Researcher: The target is a WGR domain-containing protein from Rhodobacterales: MQIRLEKFDHYQGQHRYCVLSLYQTLFGDWCVERVSGPLGAPGGQQKRLYLGTYAEALSTVETHRDRQVKRGFVPIPVQLGLL

The starting antibody Fv is: VH: QVQLVQSGAEVKKPGSSVKVSCKASGYTDTDLPFHWVRQAPGQGLEWIGYIIPYNGKAEYNQKFKDKATITADESTNTAYMELSSLRSEDTAVYYCARPEGYEVYWGQGTLVTVSS VL: DIQMTQSPSTLSASVGDRVTITCSASSSINYVHWYQQKPGKAPKLLIYTTSNLASGVPARFSGSGSGTEFTLTISSLQPDDFATYYCHQVYSQPFTFGQGTKVEVK

The predicted pose of the binder on its target:
């Protein structure tokens, strides 16, 4: 499962991205990963959070998405994958 | 280099307790869960549970909920599993394991022998 | 609980044989992982997410399946392949392993 958000900062003239991902580890717990940075730059900042259940991980992704929207990021239409 | 090093073998009497440690080194992400798996002599693998060091939250296989207590010290990247009220059936090798990417890293195992 | 049942429990084979191990789940699951274990050693990941070879695993190993039926295949058994093999489900807690398949020299 993956959600992409983008924001253009008119003050700084910078186009930024944020990608939220949700996946299961090989031992069955869940990871929520955020990758963010300036659009077109390689690497970005990566942050991971581990959770025990899909429901906890999904709730975390939705909370983070809503926070980015409040900061002016706009969700980009993408197909949400099954986990 | 990624490593999980467990505490040494233990010989215990019935009714006592034991605490096994698992220290992680060489990981790029220190928030990774520690899973515990046991293997009784000549038997298969059984998942005991895990802990997420970042928040101290543990989940257990219901079979082991009253037997095992899993804790972690995030400052030392070490997990612990305490087994209480030991019985001869608790004799096993106890492994810790951590997934990272497309790898699973295992400790060397800790033999716990419960005998009178 | 999802029970994982492997077949056979023990398999006698010779170097060069094609070996097939099956793993049956008590209800439909998404995928399995396969582990190899030698005496006195920790398990080693062979196959993740049903069909992907783990790092450093020889191409003679392969995995397939879906739903309730999964297989591990060794196309031409080598001396290093005499070991016990476990399937592992992480679809539903408690996470469970198959009971194991011991591949031994004939």
């Amino acid at each position: 499962m993956q959600i992409r958000l983008e924001k253009f900062d008119h003050y700084q003239g910078q186009h930024r991205y944020c990608v939220l991902s949700l996946y299961q580890t090989l031992f069955g717990d869940w990871c929520v990963e955020r990758v963010s940075g300036p659009l077109g730059a390689p690497g970005g900042q990566q942050k991971r959070l581990y959770l025990g259940t899909y429901a906890e991980a999904l709730s975390t992704v939705e909370t983070h998405r809503d926070r980015q929207v409040k900061r002016g990021f706009v969700p980009i239409p993408v197909q949400l994958g099954l986990l | 280099q990624v490593q999980l090093v467990q505490s040494g073998a233990e010989v215990k009497k019935p009714g006592s307790s034991v605490k096994v440690s698992c220290k992680a080194s060489g990981y790029t992400d220190t928030d990774l869960p520690f899973h515990w798996v046991r293997q009784a002599p000549g038997q298969g693998l059984e998942w005991i549970g895990y802990i997420i060091p970042y928040n101290g939250k543990a989940e257990y296989n219901q079979k082991f909920k009253d037997k095992a207590t899993i804790t972690a010290d995030e400052s030392t990247n070490t997990a612990y599993m305490e087994l209480s009220s030991l019985r001869s059936e608790d004799t096993a090798v106890y492994y810790c394991a951590r997934p990272e990417g497309y790898e699973v890293y295992w400790g060397q195992g800790t033999l716990v022998t419960v005998s009178s | 609980d999802i029970q994982m049942t492997q077949s056979p429990s023990t398999l006698s084979a010779s170097v060069g044989d094609r070996v097939t191990i099956t793993c049956s789940a008590s209800s439909s699951i998404n995928y399995v992982h396969w582990y190899q274990q030698k005496p006195g050693k920790a398990p080693k990941l062979l196959i993740y997410t049903t069909s992907n070879l783990a790092s450093g695993v020889p191409a003679r190993f392969s995995g397939s399946g879906s739903g309730t039926e999964f297989t591990l295949t060794i196309s031409s058994l080598q001396p290093d392949d005499f070991a016990t093999y476990y399937c592992h489900q992480v679809y539903s807690q408690p996470f469970t392993f198959g009971q194991g398949t011991k591949v031994e020299v004939k």

Where do they meet?

Modeller: The target's L26–F27 loop sits between VH and VL, while VH also covers the R48–L51 strand and reaches helical E56. Numbering is sequential along each chain, and target residues carry no chain label. All structures and outcomes here are computed, not measured.

Researcher: Each candidate faces the best design so far, the reference. How would VH T30S, P99A and E103I change engagement?

Modeller: They are predicted to strengthen it, making this the reference. In CDR-H3, alanine packs against L26 and F27, where proline met T25 and F27, and may fit the loop better. Position 103 still grazes L26, and CDR-H1 position 30 makes no steady contact. No edit can take sole credit.

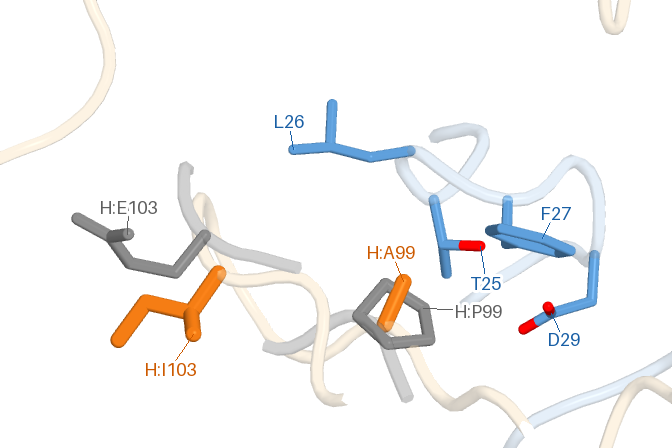
VH P99A and E103I beside T25, L26, F27 and D29, with old side chains gray, new ones orange and target residues blue. These views use one predicted model apiece and draw its polar contacts as dashes; the discussion ignores those that don't recur across predictions.

Researcher: How do VH D29E and VL T49L affect the favourability of binding?

Modeller: It is predicted to hold level, so the reference stays. CDR-H1 position 29 leaves Y50, CDR-L2 position 49 stops brushing L26, and VH A99 loses F27, all at little apparent cost.

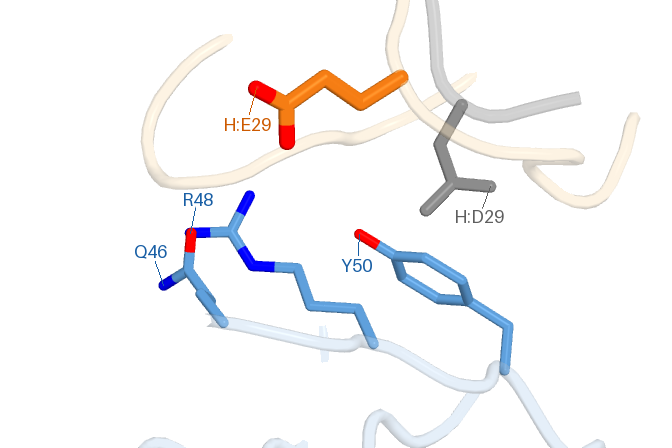
VH D29E near Q46, R48 and Y50.

Researcher: Would VH D29Y with VL Y48L bind better or worse?

Modeller: About the same, by prediction. Position 29 again loses Y50, suggesting a dispensable contact. At framework position 48, leucine covers L26 as tyrosine did.

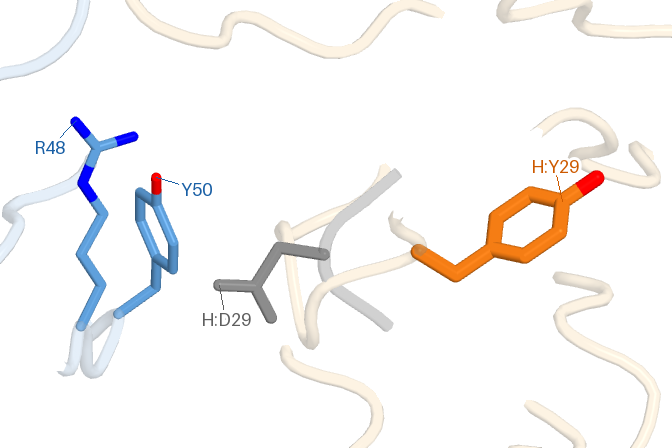
VH D29Y near R48 and Y50.

Researcher: Does binding get better or worse with VH L32P, A99P and Y102P?

Modeller: Most likely neither, in the predictions. CDR-H1 position 32 keeps Y50, position 99 trades L26 for T25, and CDR-H3 position 102 still grazes L26. VH S30 gains R48 and VH I52 gains Y50, so gains and losses may cancel.

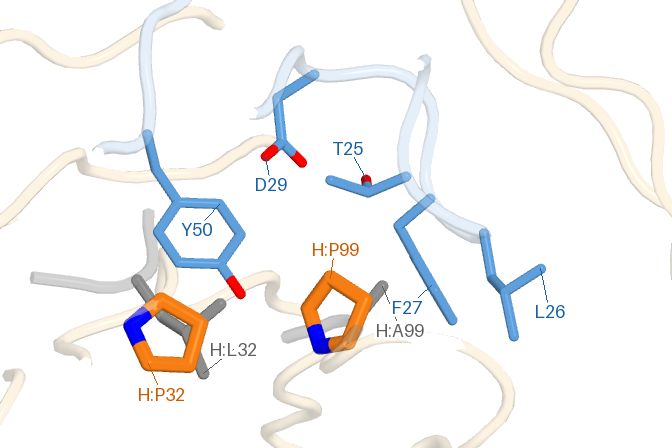
VH A99P and L32P with T25, L26, F27, D29 and Y50.

Researcher: What do VH Y54R and VL H33R do to engagement?

Modeller: They are predicted to weaken it. In CDR-H2, arginine keeps L49 and adds a hydrogen bond to Y50's backbone. In CDR-L1, arginine preserves histidine's packing and backbone bond with L26, but VL Y31 loses its bond to Q24. Positive charge may sit poorly against these leucines.

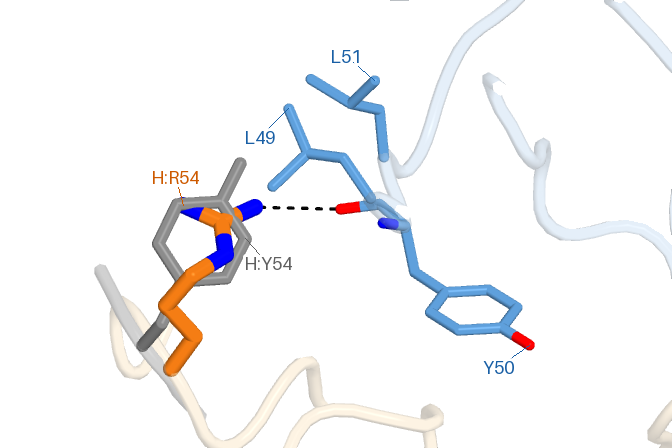
VH Y54R beside L49, Y50 and L51.

Researcher: How favourable is binding with VH A99P and VL F95Y?

Modeller: Less so, as modelled. Proline adds T25, while the CDR-L3 tyrosine keeps G28, bonds to its backbone and gains F27. These added contacts don't explain the decline.

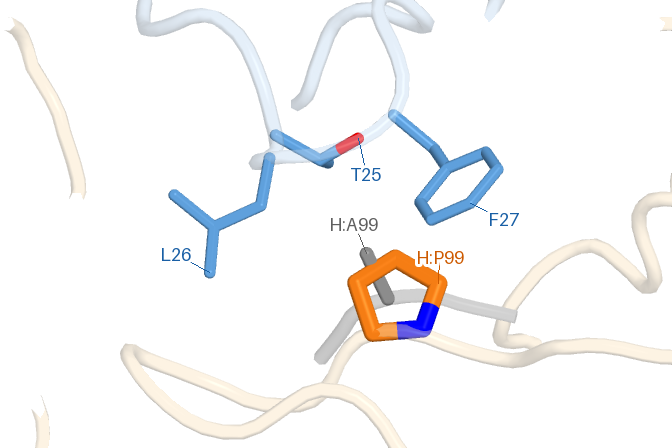
VH A99P beside T25, L26 and F27.

Researcher: How does VH A99P with VL V90A compare with the reference?

Modeller: Far worse, by prediction. In CDR-L3, alanine retains valine's backbone bond to Q24 and contact with F27, but no longer packs against Q24 or G28. Proline trades L26 for T25, VH V37 loses F27, and VL Y31 loses Q24. The smaller alanine probably leaves the loop undersupported, though proline may contribute.

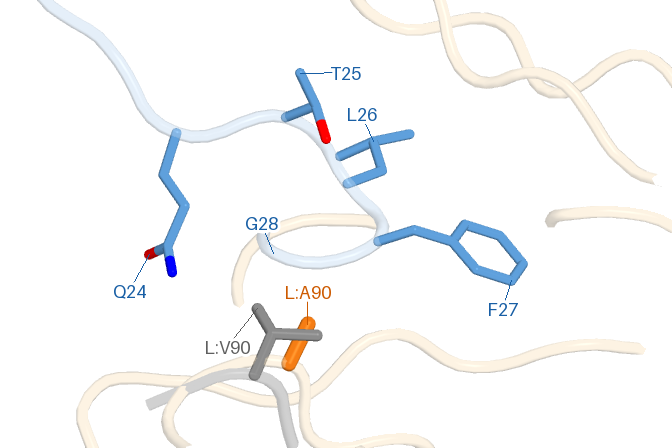
VL V90A with target residues Q24 through G28.

Researcher: Do VH I52K and G101S help or hurt?

Modeller: They most likely hurt predicted binding. The CDR-H2 lysine keeps L51 and forms a salt bridge with E56, but VH K57 loses its own, so the bridge merely moves. In CDR-H3, serine brushes R48 as well as L26. Isoleucine may suit nonpolar L51 better.

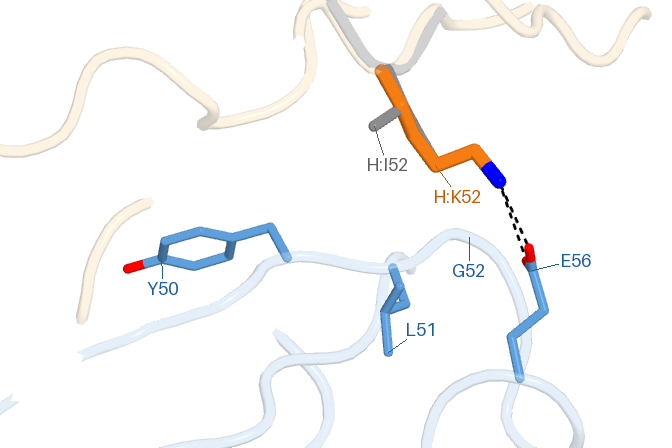
VH I52K near Y50, L51, G52 and E56.

Researcher: How would VH Y102P and VL H33D change engagement?

Modeller: It is predicted to weaken greatly, with no reliable pose from which to read contacts. Y102P appeared earlier in a neutral candidate, so suspicion falls on aspartate, whose charge would be costly to bury against L26.

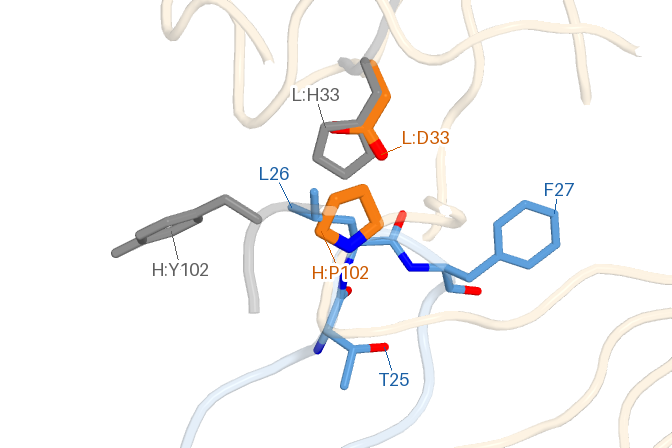
VL H33D and VH Y102P, laid onto the earlier design's pose, near T25, L26 and F27.

Researcher: Is favourability affected by VH L32P and E100D?

Modeller: Hardly, in the predictions. Proline keeps Y50. In CDR-H3, glutamate only grazed Y50, whereas aspartate hydrogen-bonds to it and forms a salt bridge with R48. VH S30 also gains both residues. The polar bonds may only repay the cost of shedding water.

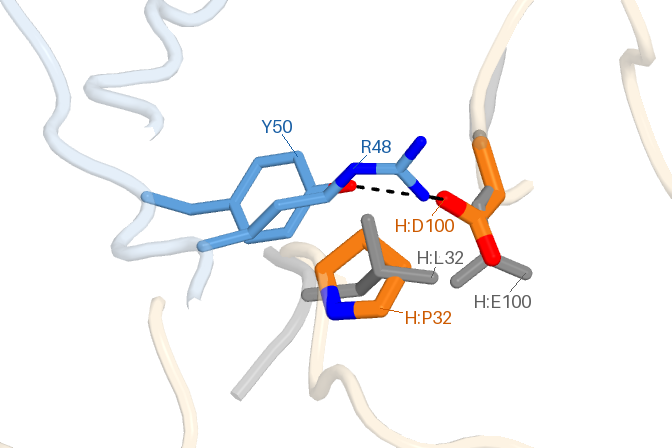
VH E100D and L32P beside R48 and Y50.

Researcher: Would VH Y50N with K57H bind better or worse?

Modeller: Neither, as computed. These CDR-H2 edits give up G52 packing and the E56 salt bridge, with asparagine just brushing target D29. VH D29 gains a bond to target Y50, and VH H35 packs against target D29, perhaps compensating.

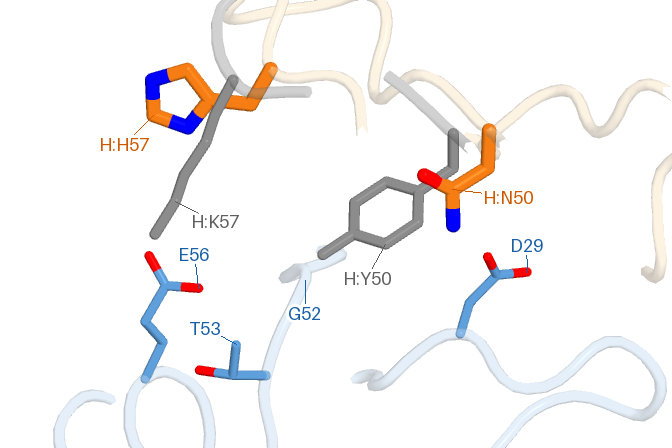
VH Y50N and K57H near target D29, G52, T53 and E56.

Researcher: Which way does binding go with VH L32P and Y102E?

Modeller: Most likely better, by prediction, and this becomes the reference. Position 32 still packs against Y50 and position 102 still grazes L26, so contacts don't explain it. L32P appeared in neutral candidates, hinting at glutamate or the combination.

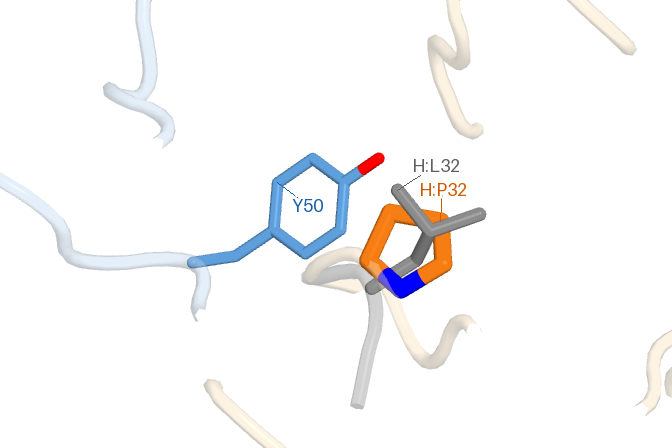
VH L32P beside Y50.

Researcher: What happens to engagement with VH P32W and VL H33L?

Modeller: It is predicted to weaken sharply. Tryptophan keeps Y50 but may crowd it. Leucine packs against L26, yet cannot make histidine's hydrogen bond to that backbone. Either edit could be responsible.

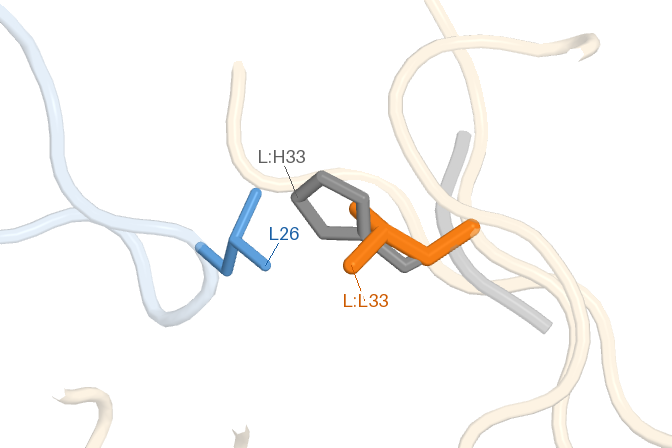
VL H33L beside L26.

Researcher: How is favourability affected by VH Y54W and G101Y?

Modeller: It is predicted to rise, giving a new reference. Tryptophan keeps L49 and bonds to Y50's backbone, presumably through its ring NH. Tyrosine packs against Y23, where glycine only grazed L26. VH E100 gains hydrogen bonds to Y23, Y50 and L26's backbone, while VL H33 loses its bond to L26 and VH Y50 leaves G52. CDR-H3 seems to settle more closely onto the target, but neither edit is isolated.

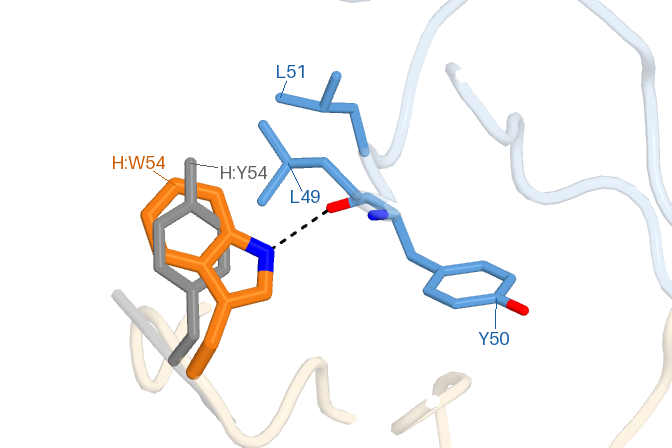
VH Y54W beside L49, Y50 and L51.

Researcher: Would VH P32G with VL F95Y beat the reference?

Modeller: No, it is predicted to bind worse. Glycine scarcely reaches Y50, and VH S30 and E100 stop packing against it, suggesting that position 32 needs a side chain. Tyrosine keeps F27 and G28 and again bonds to G28's backbone, with no evident benefit.

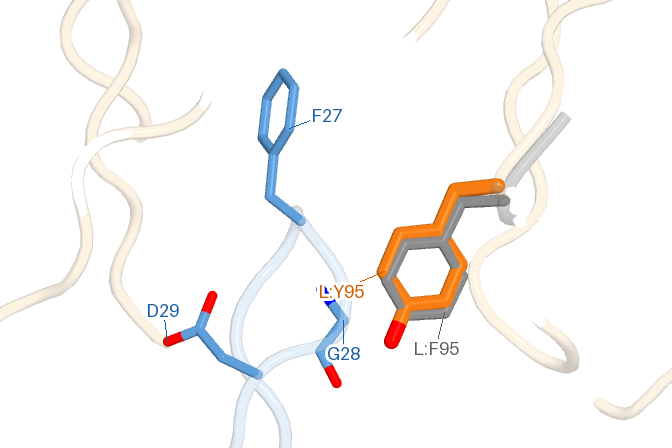
VL F95Y beside F27, G28 and D29.

Researcher: Is binding better or worse with VH S30Y, W54Y and Y101G?

Modeller: Most likely worse, as modelled. Position 30 leaves Y50 and keeps R48, adding K47 packing and bonds to Q46. The reversions remove tryptophan's backbone bond, the Y23 packing and VH E100's hydrogen bonds. Those losses seem to outweigh the gains, even with VL H33's bond restored.

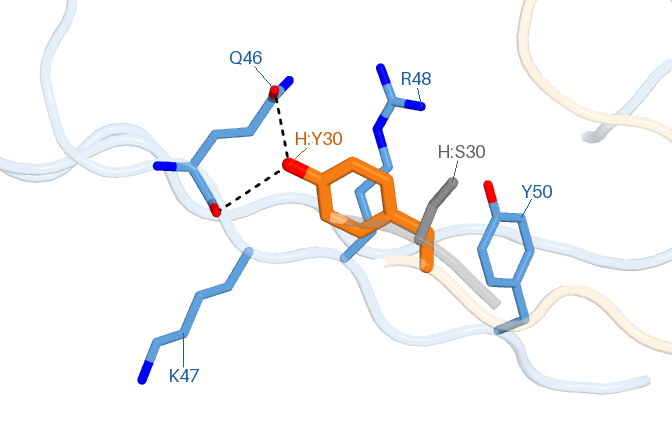
VH S30Y near Q46, K47, R48 and Y50.

Researcher: How would VH W54Y, A99P and I103E change engagement?

Modeller: They are predicted to weaken it greatly. Position 54 loses its bond to Y50, proline trades L26 for T25, and position 103 still grazes L26. VH E100 loses its hydrogen bonds even though VH Y101 remains, now reaching Q46 and R48. That arrangement apparently needs more than the tyrosine.

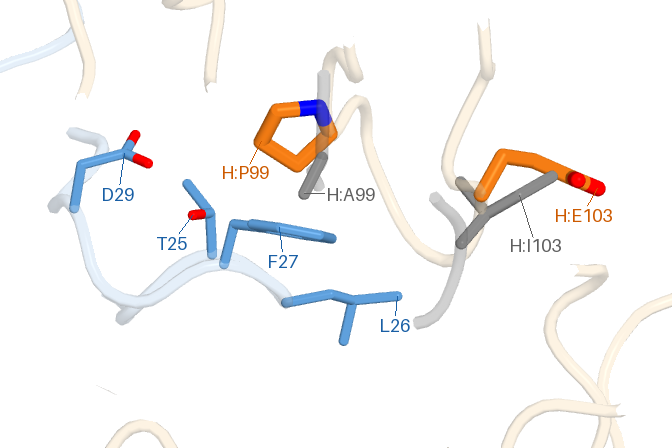
VH A99P and I103E with T25, L26, F27 and D29.

Researcher: Which design is best overall?

Modeller: The one carrying VH T30S, L32P, Y54W, P99A, G101Y, Y102E and E103I, with VL unchanged. It is predicted to bind far better than the start, with a confidently modelled interface: VH: QVQLVQSGAEVKKPGSSVKVSCKASGYTDSDPPFHWVRQAPGQGLEWIGYIIPWNGKAEYNQKFKDKATITADESTNTAYMELSSLRSEDTAVYYCARAEYEIVYWGQGTLVTVSS VL: DIQMTQSPSTLSASVGDRVTITCSASSSINYVHWYQQKPGKAPKLLIYTTSNLASGVPARFSGSGSGTEFTLTISSLQPDDFATYYCHQVYSQPFTFGQGTKVEVK

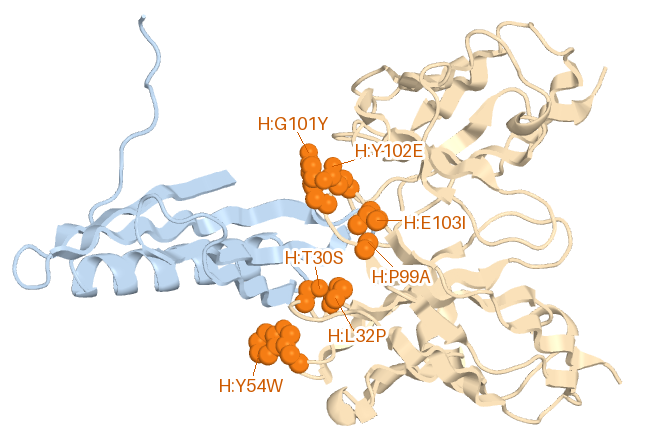
The final complex, with target pale blue, binder pale orange and side chains that differ from the start as orange spheres.

Researcher: What does this target want from a binder?

Modeller: The predictions favour a snug, largely nonpolar pocket for L26 and F27, lined by VH H35, V37, A97, V104 and W106 and VL H33, Y48, H88, V90 and F95, with small alanine at VH 99. Along R48–L51, they favour compact proline at VH 32, hydrophobic isoleucine at VH 52 and an aromatic hydrogen-bond donor at VH 54. An acid at VH 100 pairs with R48 and bonds to Y23 and Y50, beside an aromatic at VH 101.

With the caveat that edits came in groups, the predictions argue against replacing VL H33, shrinking VL V90, adding a hydroxyl at VL 95, restoring proline at VH 99, or putting glycine or tryptophan at VH 32. An extra hydrogen bond or salt bridge is no guarantee of better predicted binding.